Biochemist: How does a nanobody grip a surface where greasy side chains lie among amides and charges that are comfortable in water? That is the problem posed by this site on a DUF4176 domain-containing protein from an unclassified Sarcina.

The target: MNIEGLLPIGSVVRIEKAPQQQLQIVGQGQANPVTKRVTDYSAVLFPQGYFDGDHMVLLDNEDIVQIDAYGYMDDESLEYTQHIENILAMLRDGRMTLDDLGQ

The starting nanobody: QVQLVESGGGLVQAGDSLRLACAASGISIDLYPMGWFRQAPGKEREYIARITPATGRAYYADSVKGRYTISRDNAKNTAYLQMNSLKPEDTANYYCAAKRPPSRSDSPSTYAYWGQGTQVTVSS

Modelled complex:
Amino acid sequence: MNIEGLLPIGSVVRIEKAPQQQLQIVGQGQANPVTKRVTDYSAVLFPQGYFDGDHMVLLDNEDIVQIDAYGYMDDESLEYTQHIENILAMLRDGRMTLDDLGQ
Amino acid sequence: QVQLVESGGGLVQAGDSLRLACAASGISIDLYPMGWFRQAPGKEREYIARITPATGRAYYADSVKGRYTISRDNAKNTAYLQMNSLKPEDTANYYCAAKRPPSRSDSPSTYAYWGQGTQVTVSS
Repeated sequence: MNIEGLLPIGSVVRIEKAPQQQLQIVGQGQANPVTKRVTDYSAVLFPQGYFDGDHMVLLDNEDIVQIDAYGYMDDESLEYTQHIENILAMLRDGRMTLDDLGQ
Repeated sequence: QVQLVESGGGLVQAGDSLRLACAASGISIDLYPMGWFRQAPGKEREYIARITPATGRAYYADSVKGRYTISRDNAKNTAYLQMNSLKPEDTANYYCAAKRPPSRSDSPSTYAYWGQGTQVTVSS
């Protein structure tokens, strides 16, 4: 599925590897400690929701095959999303490192 | 239809290493914690290790800590258990499992899907 930019937090999606399991986006821009790269989203299983960090998943736009619902959007959330999109672009282009963010 | 298939078991001598693999189909290991268990004859199934989906954080039972390493390859949809410095007391049938409902427990009852097992025999 060709998705440009980041989906809103709260969006409910399905991925190619598990099309029967709904995932709910709970974060935008997440470092993957195994691969050392950032991913587009952190998510939880829907409808189960957040349990703890050991039950969260990471996913990218290219993993998504279906959007069942978009999360709530307003001017403030769109500004935040654009900020994260800019950071992800700079990290992926090598114009910024995770050290630059103080992480 | 979910299927977990373990491989890599066999007969080895004390001090040897062995690597088990758990190939998954019908389920994505990207989404669920994966675990390894073992069962010796006449004993209950024992938790060995678990690996988390998002961070790849690994947890180990005290009996194997420092000797075993759990890992996964999401592209191959496969989990692994590297077993080093094997001892005769490690002799068991080894099972791969997937935890679908969330739970902090390592009890076998909290794992929804199981493989059929692969036998590891360690001779002295």

Structural biologist: It has to cover the greasy parts while finding partners for the polar groups it buries. All structures and binding effects here are model predictions, and experiments might show otherwise. Numbering is sequential along each chain, with no antibody scheme.

Biochemist: In the binder's CDR3, R100 only grazes target Q21 and L45. What does R100H do?

Structural biologist: By the model, this mutant is more likely to bind, and it becomes the baseline. Histidine brushes the same residues and target Q48, while binder R104 loses its salt bridge to target D52. These contacts don't explain the gain.

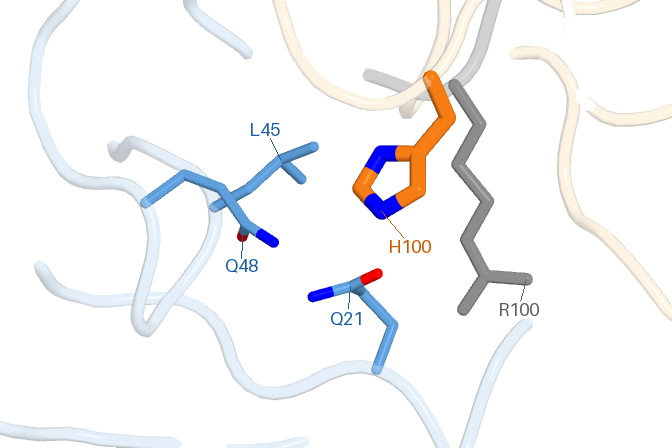
R100H beside target Q21, L45 and Q48, with the old side chain gray, the new one orange and target residues blue. These views use one predicted model apiece and draw its polar contacts as dashes; only those that persist from model to model count as bonds in the text.

Biochemist: In CDR1, S28 rests on target K17, and L31 on target I15, Q21, L23 and V57. What about S28L+L31K?

Structural biologist: Predicted binding becomes far less likely, with no reliable placement of the nanobody. Burying lysine in a mostly greasy patch may be costly, but the two substitutions can't be separated.

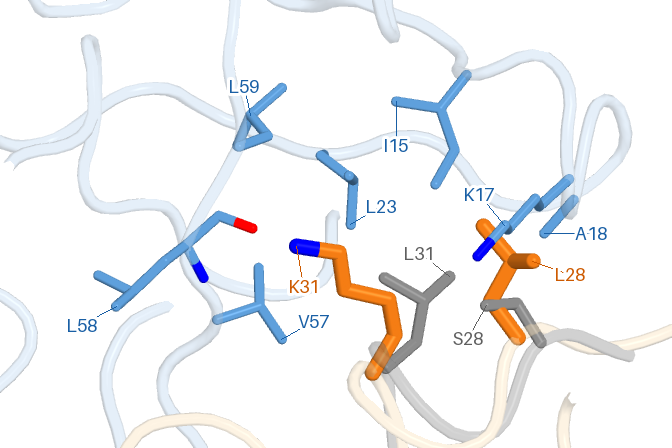
S28L+L31K laid onto the baseline pose, near target I15, K17, L23 and V57.

Biochemist: Binder D30, also in CDR1, forms a salt bridge with target K17. How does D30Y fare?

Structural biologist: The model finds it less likely to bind. Tyrosine lies against target L58 and hydrogen-bonds to its backbone, but binder A54 stops packing against target M56, and the framework's N74 loses its backbone hydrogen bond to K17. Accommodating the ring may displace its neighbours.

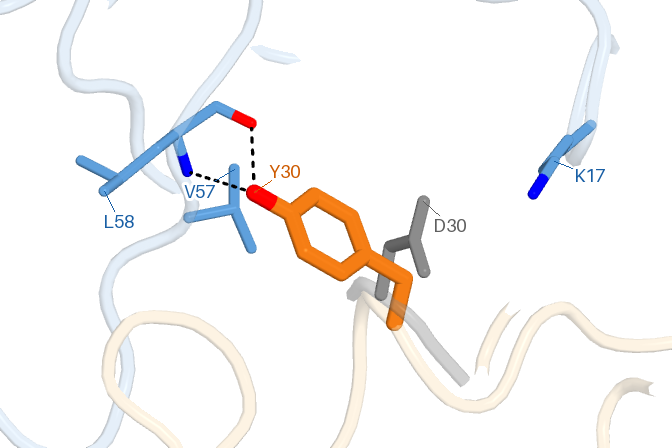
D30Y with target K17, V57 and L58.

Biochemist: CDR1's Y32 hydrogen-bonds to target Q21 and leans on target L45. And with Y32T?

Structural biologist: Binding is much less likely in the prediction, and no convincing complex emerges. Threonine keeps a hydroxyl but presumably lacks the reach and broad face to serve both partners.

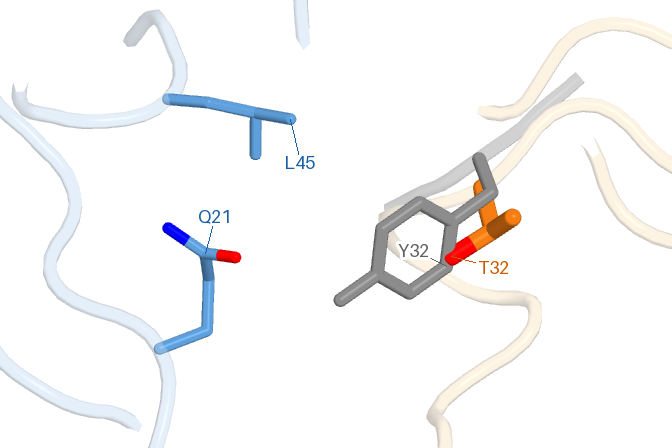
Y32T with target Q21 and L45.

Biochemist: D30V+H100Y replaces the binder's bridge to target K17 and its light touch on target Q21, L45 and Q48. What follows?

Structural biologist: A mutant far less likely to bind, by the model. V30 skims target I15 and V57, while Y100 packs against L45 and Q48 and hydrogen-bonds to the latter. However, binder Y32 loses its hold on both partners, and N74 its bond to K17. The new tyrosine may compete with Y32, though valine could share the blame.

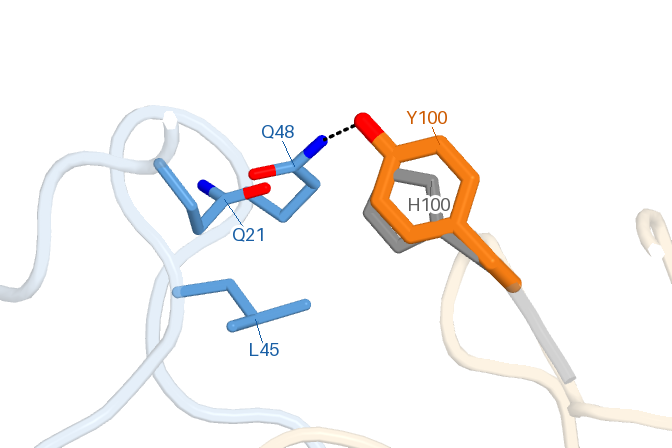
H100Y with target Q21, L45 and Q48.

Biochemist: P102 in CDR3 nestles against target Q48, F51 and H55. What happens with P102F?

Structural biologist: The modelled chance of binding falls sharply, and the pose is uncertain. A phenyl ring may be too large for that niche.

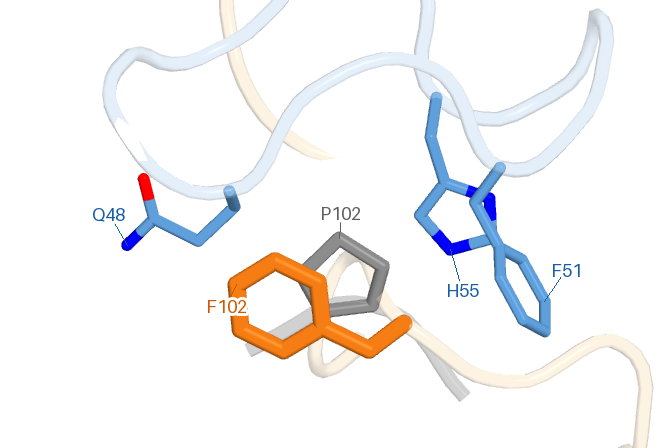
P102F with target Q48, F51 and H55.

Biochemist: Its neighbour S103 makes a backbone hydrogen bond with target H55. What of S103T?

Structural biologist: Less likely to bind, the model says. Threonine only brushes target F51 and H55, without that bond. Its extra methyl may disturb the backbone's alignment.

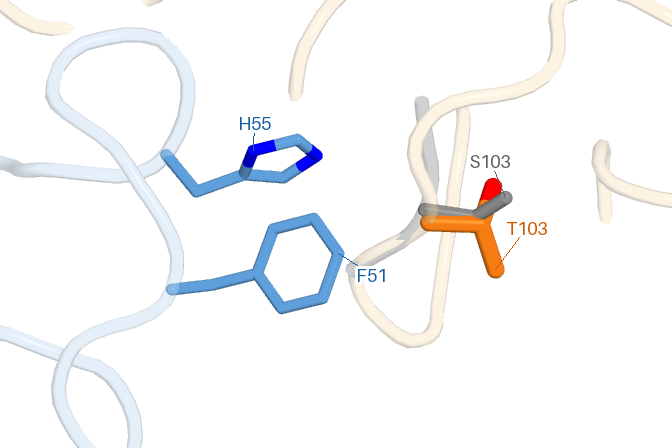
S103T with target F51 and H55.

Biochemist: Back at the binder proline against target Q48, F51 and H55, what does P102V give?

Structural biologist: It is predicted to be far less likely to bind, with no dependable pose. Valine is close to proline in size, so bulk alone can't explain this position's sensitivity.

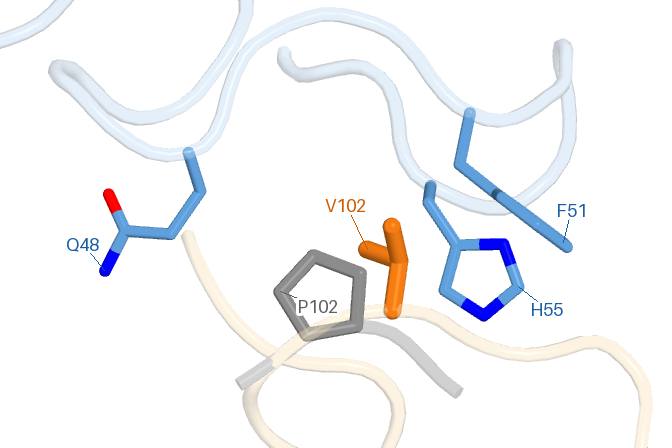
P102V with target Q48, F51 and H55.

Biochemist: And P102L, in the same niche?

Structural biologist: Again the model makes binding much less likely and settles on no clear arrangement. All three replacements are hydrophobic, which suggests that proline's ring shape or backbone restraint is what matters.

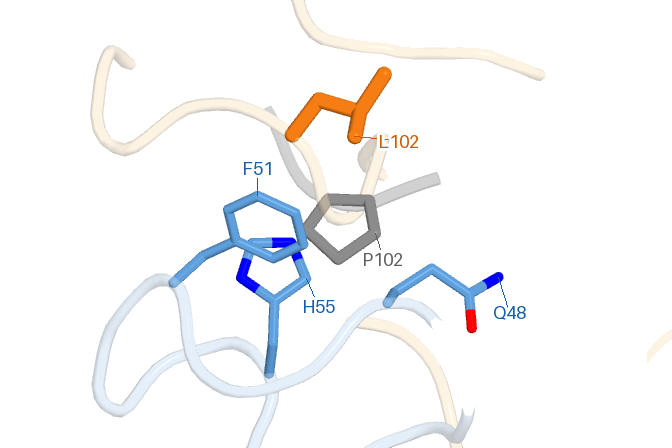
P102L with target Q48, F51 and H55.

Biochemist: Binder L31 covers target I15, Q21, L23 and V57. How does L31V compare?

Structural biologist: This one is more likely to bind, by the model, and joins R100H in the baseline. Valine keeps L23 and V57. Binder Y32 shifts its packing from target L45 to Q21, binder P102 picks up L45, and binder P53 leaves V57. A shorter hydrophobic side chain may let the loops settle more comfortably.

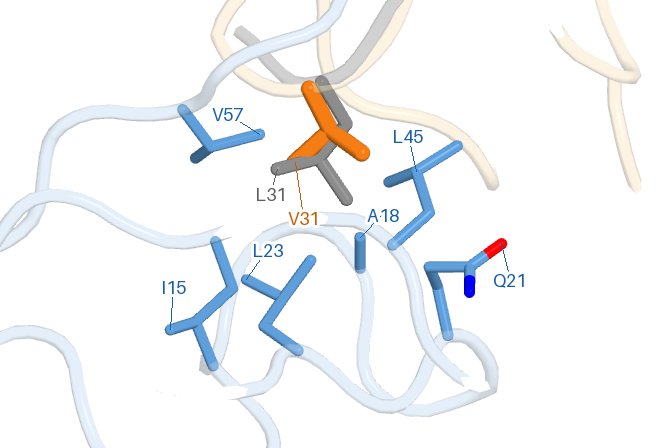
L31V with target I15, Q21, L23 and V57.

Biochemist: Binder Y32 now packs and hydrogen-bonds with target Q21, while CDR2's T52 rests on target D54. What about Y32T+T52H?

Structural biologist: The computed likelihood of binding drops steeply, leaving no trustworthy pose. Y32T was damaging alone on the earlier baseline, so this says little about T52H.

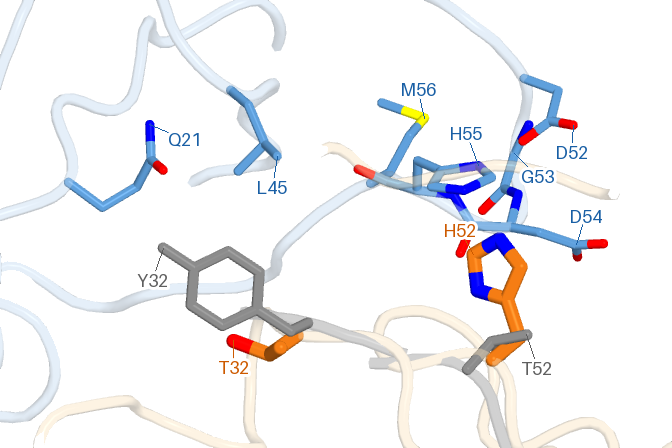
Y32T+T52H laid onto the baseline pose, near target Q21, L45, D54 and H55.

Biochemist: Target D54 has a salt bridge from CDR2's R50, plus packing and a hydrogen bond from its Y59. What does R50L+Y59F do?

Structural biologist: It leaves the nanobody far less likely to bind, by the model. L50 has no lasting contact, and F59 merely grazes D54. Binder A54 and T55 gain hydrogen bonds to D54, but other contacts go, including binder S103's bond to target H55. Removing both polar partners probably serves the carboxylate poorly, though neither substitution is isolated.

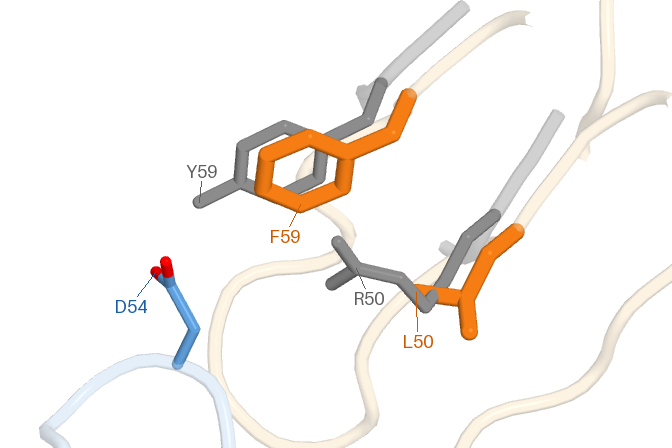
R50L+Y59F with target D54.

Biochemist: Suppose only that tyrosine against D54 changes, as Y59H?

Structural biologist: The prediction is that binding becomes less likely. Histidine makes no stable contact, perhaps because it is too short. Binder R57 gains a salt bridge to D54, while binder V31 loses its packing against target L23.

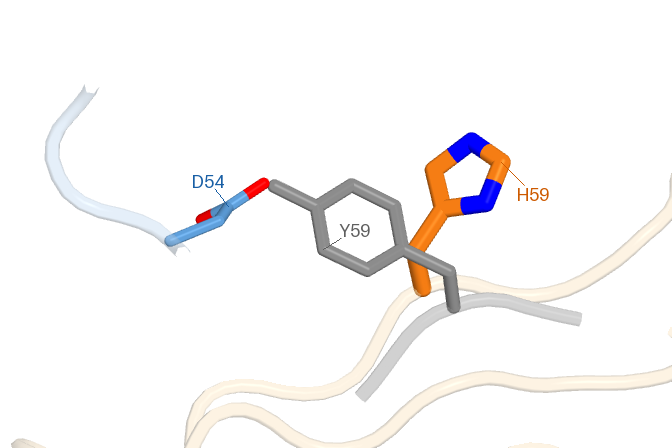
Y59H with target D54.

Biochemist: CDR2's P53 only skims target D54 and M56. How does P53A turn out?

Structural biologist: The model rates it less likely to bind. Alanine skims the same pair, but binder V31 and A54 lose their packing against target L23 and L58, respectively. Proline may help by shaping the loop.

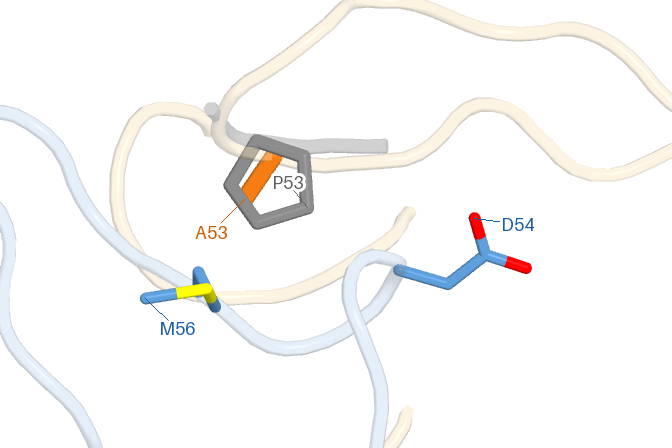
P53A with target D54 and M56.

Biochemist: What about D30G, at the binder's salt bridge to target K17?

Structural biologist: It is about as likely to bind, by the model, so the baseline stays. Glycine brushes target V57, and binder Y32 regains target L45. The bridge appears dispensable, so its loss alone probably doesn't explain D30Y.

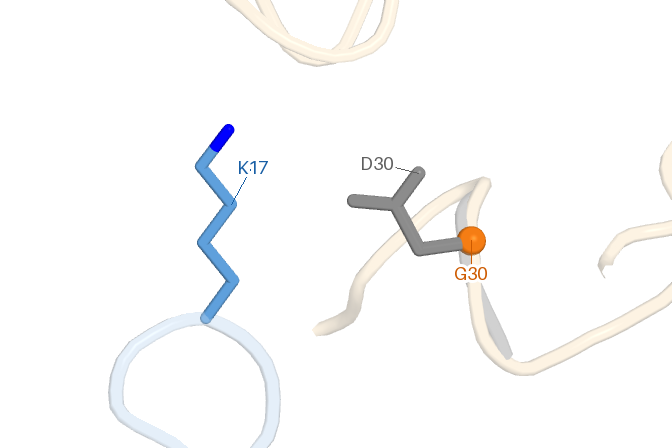
D30G with target K17.

Biochemist: And S103D, where the binder has its backbone hydrogen bond with target H55?

Structural biologist: Modelled binding is far less likely, and no pose is credible. A charge beside target F51, near the acidic D52 and D54, may be unwelcome. Since threonine also hurts, fit probably matters too.

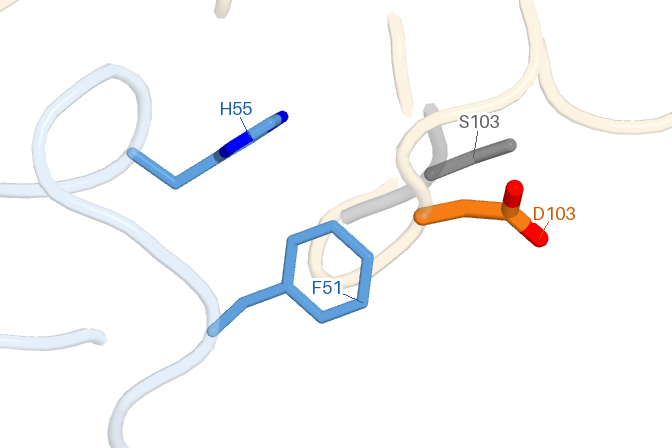
S103D with target F51 and H55.

Biochemist: Binder D30 bridges to target K17, and CDR2's T55 rests on the target's P33. What does D30G+T55F give?

Structural biologist: A mutant the model considers more likely to bind, so both substitutions enter the baseline. G30 grazes target V57, while F55 lies against target Q30 and L58. Binder Y32 gains packing with target L45, binder P53 with target H55, and binder R57 bridges to target D54. Because D30G alone changed little, the gain probably comes from phenylalanine covering nonpolar surface, possibly helped by glycine.

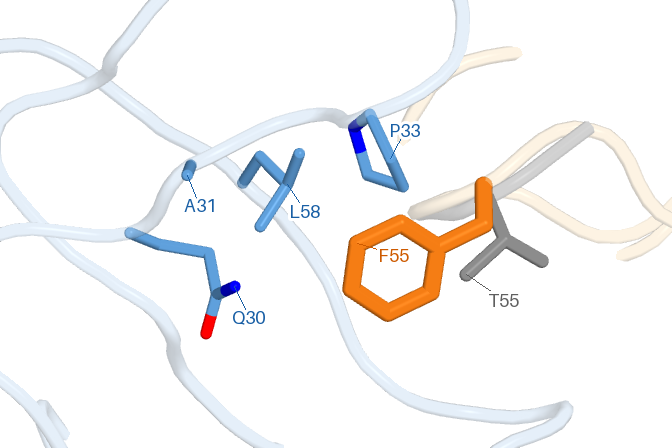
T55F with target Q30, A31, P33 and L58.

Biochemist: F55S+P108E changes that ring on target Q30 and L58, along with a CDR3 proline that has no lasting target contact. What results?

Structural biologist: Binding is less likely, according to the model. Serine only brushes target P33 and V34, E108 finds no steady partner, and the new contacts of binder P53 and R57 disappear. Losing the ring is a plausible cause, but P108E could also affect its own loop.

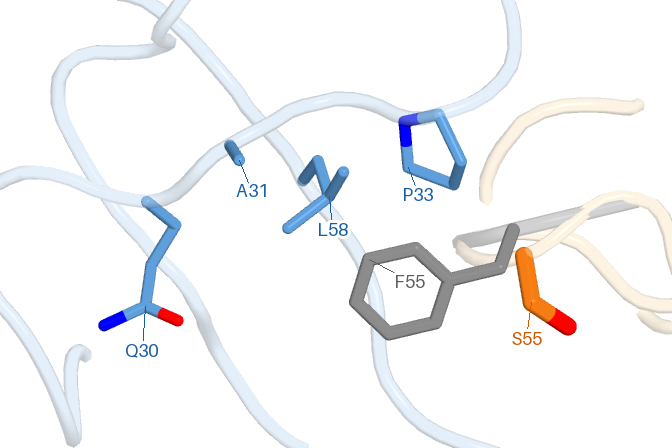
F55S with target Q30, A31, P33 and L58.

Biochemist: Which design comes out best overall?

Structural biologist: D30G+L31V+T55F+R100H. By the model, it is far more likely to bind than the starting nanobody, and its interface is predicted with confidence.

Its sequence: QVQLVESGGGLVQAGDSLRLACAASGISIGVYPMGWFRQAPGKEREYIARITPAFGRAYYADSVKGRYTISRDNAKNTAYLQMNSLKPEDTANYYCAAKHPPSRSDSPSTYAYWGQGTQVTVSS

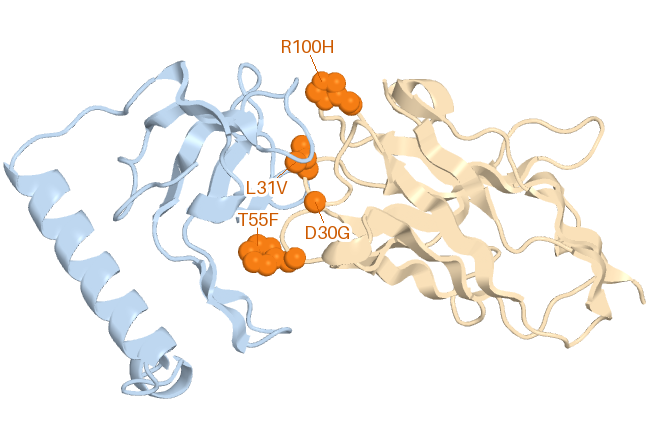
The final complex, with the target pale blue, the binder pale orange and side chains that differ from the start as orange spheres.

Biochemist: So what does this target want from a binder?

Structural biologist: In CDR1, the predictions favor a compact hydrophobic V31 on target L23 and V57, and Y32 spanning target Q21 and L45. Binder position 30 accepts glycine or aspartate. In CDR2, they favor an aromatic F55 against target Q30 and L58, proline at 53, and polar partners for target D54, namely R50 and Y59. Binder A54 pairs its backbone with that of target M56. In CDR3, they favor histidine over arginine at 100, with P102 and a small, neutral S103 by target F51 and H55.

They argue against tyrosine at binder position 30, shorter side chains at 32 or 59, other hydrophobic residues in place of the prolines at 53 and 102, and branching or negative charge at 103.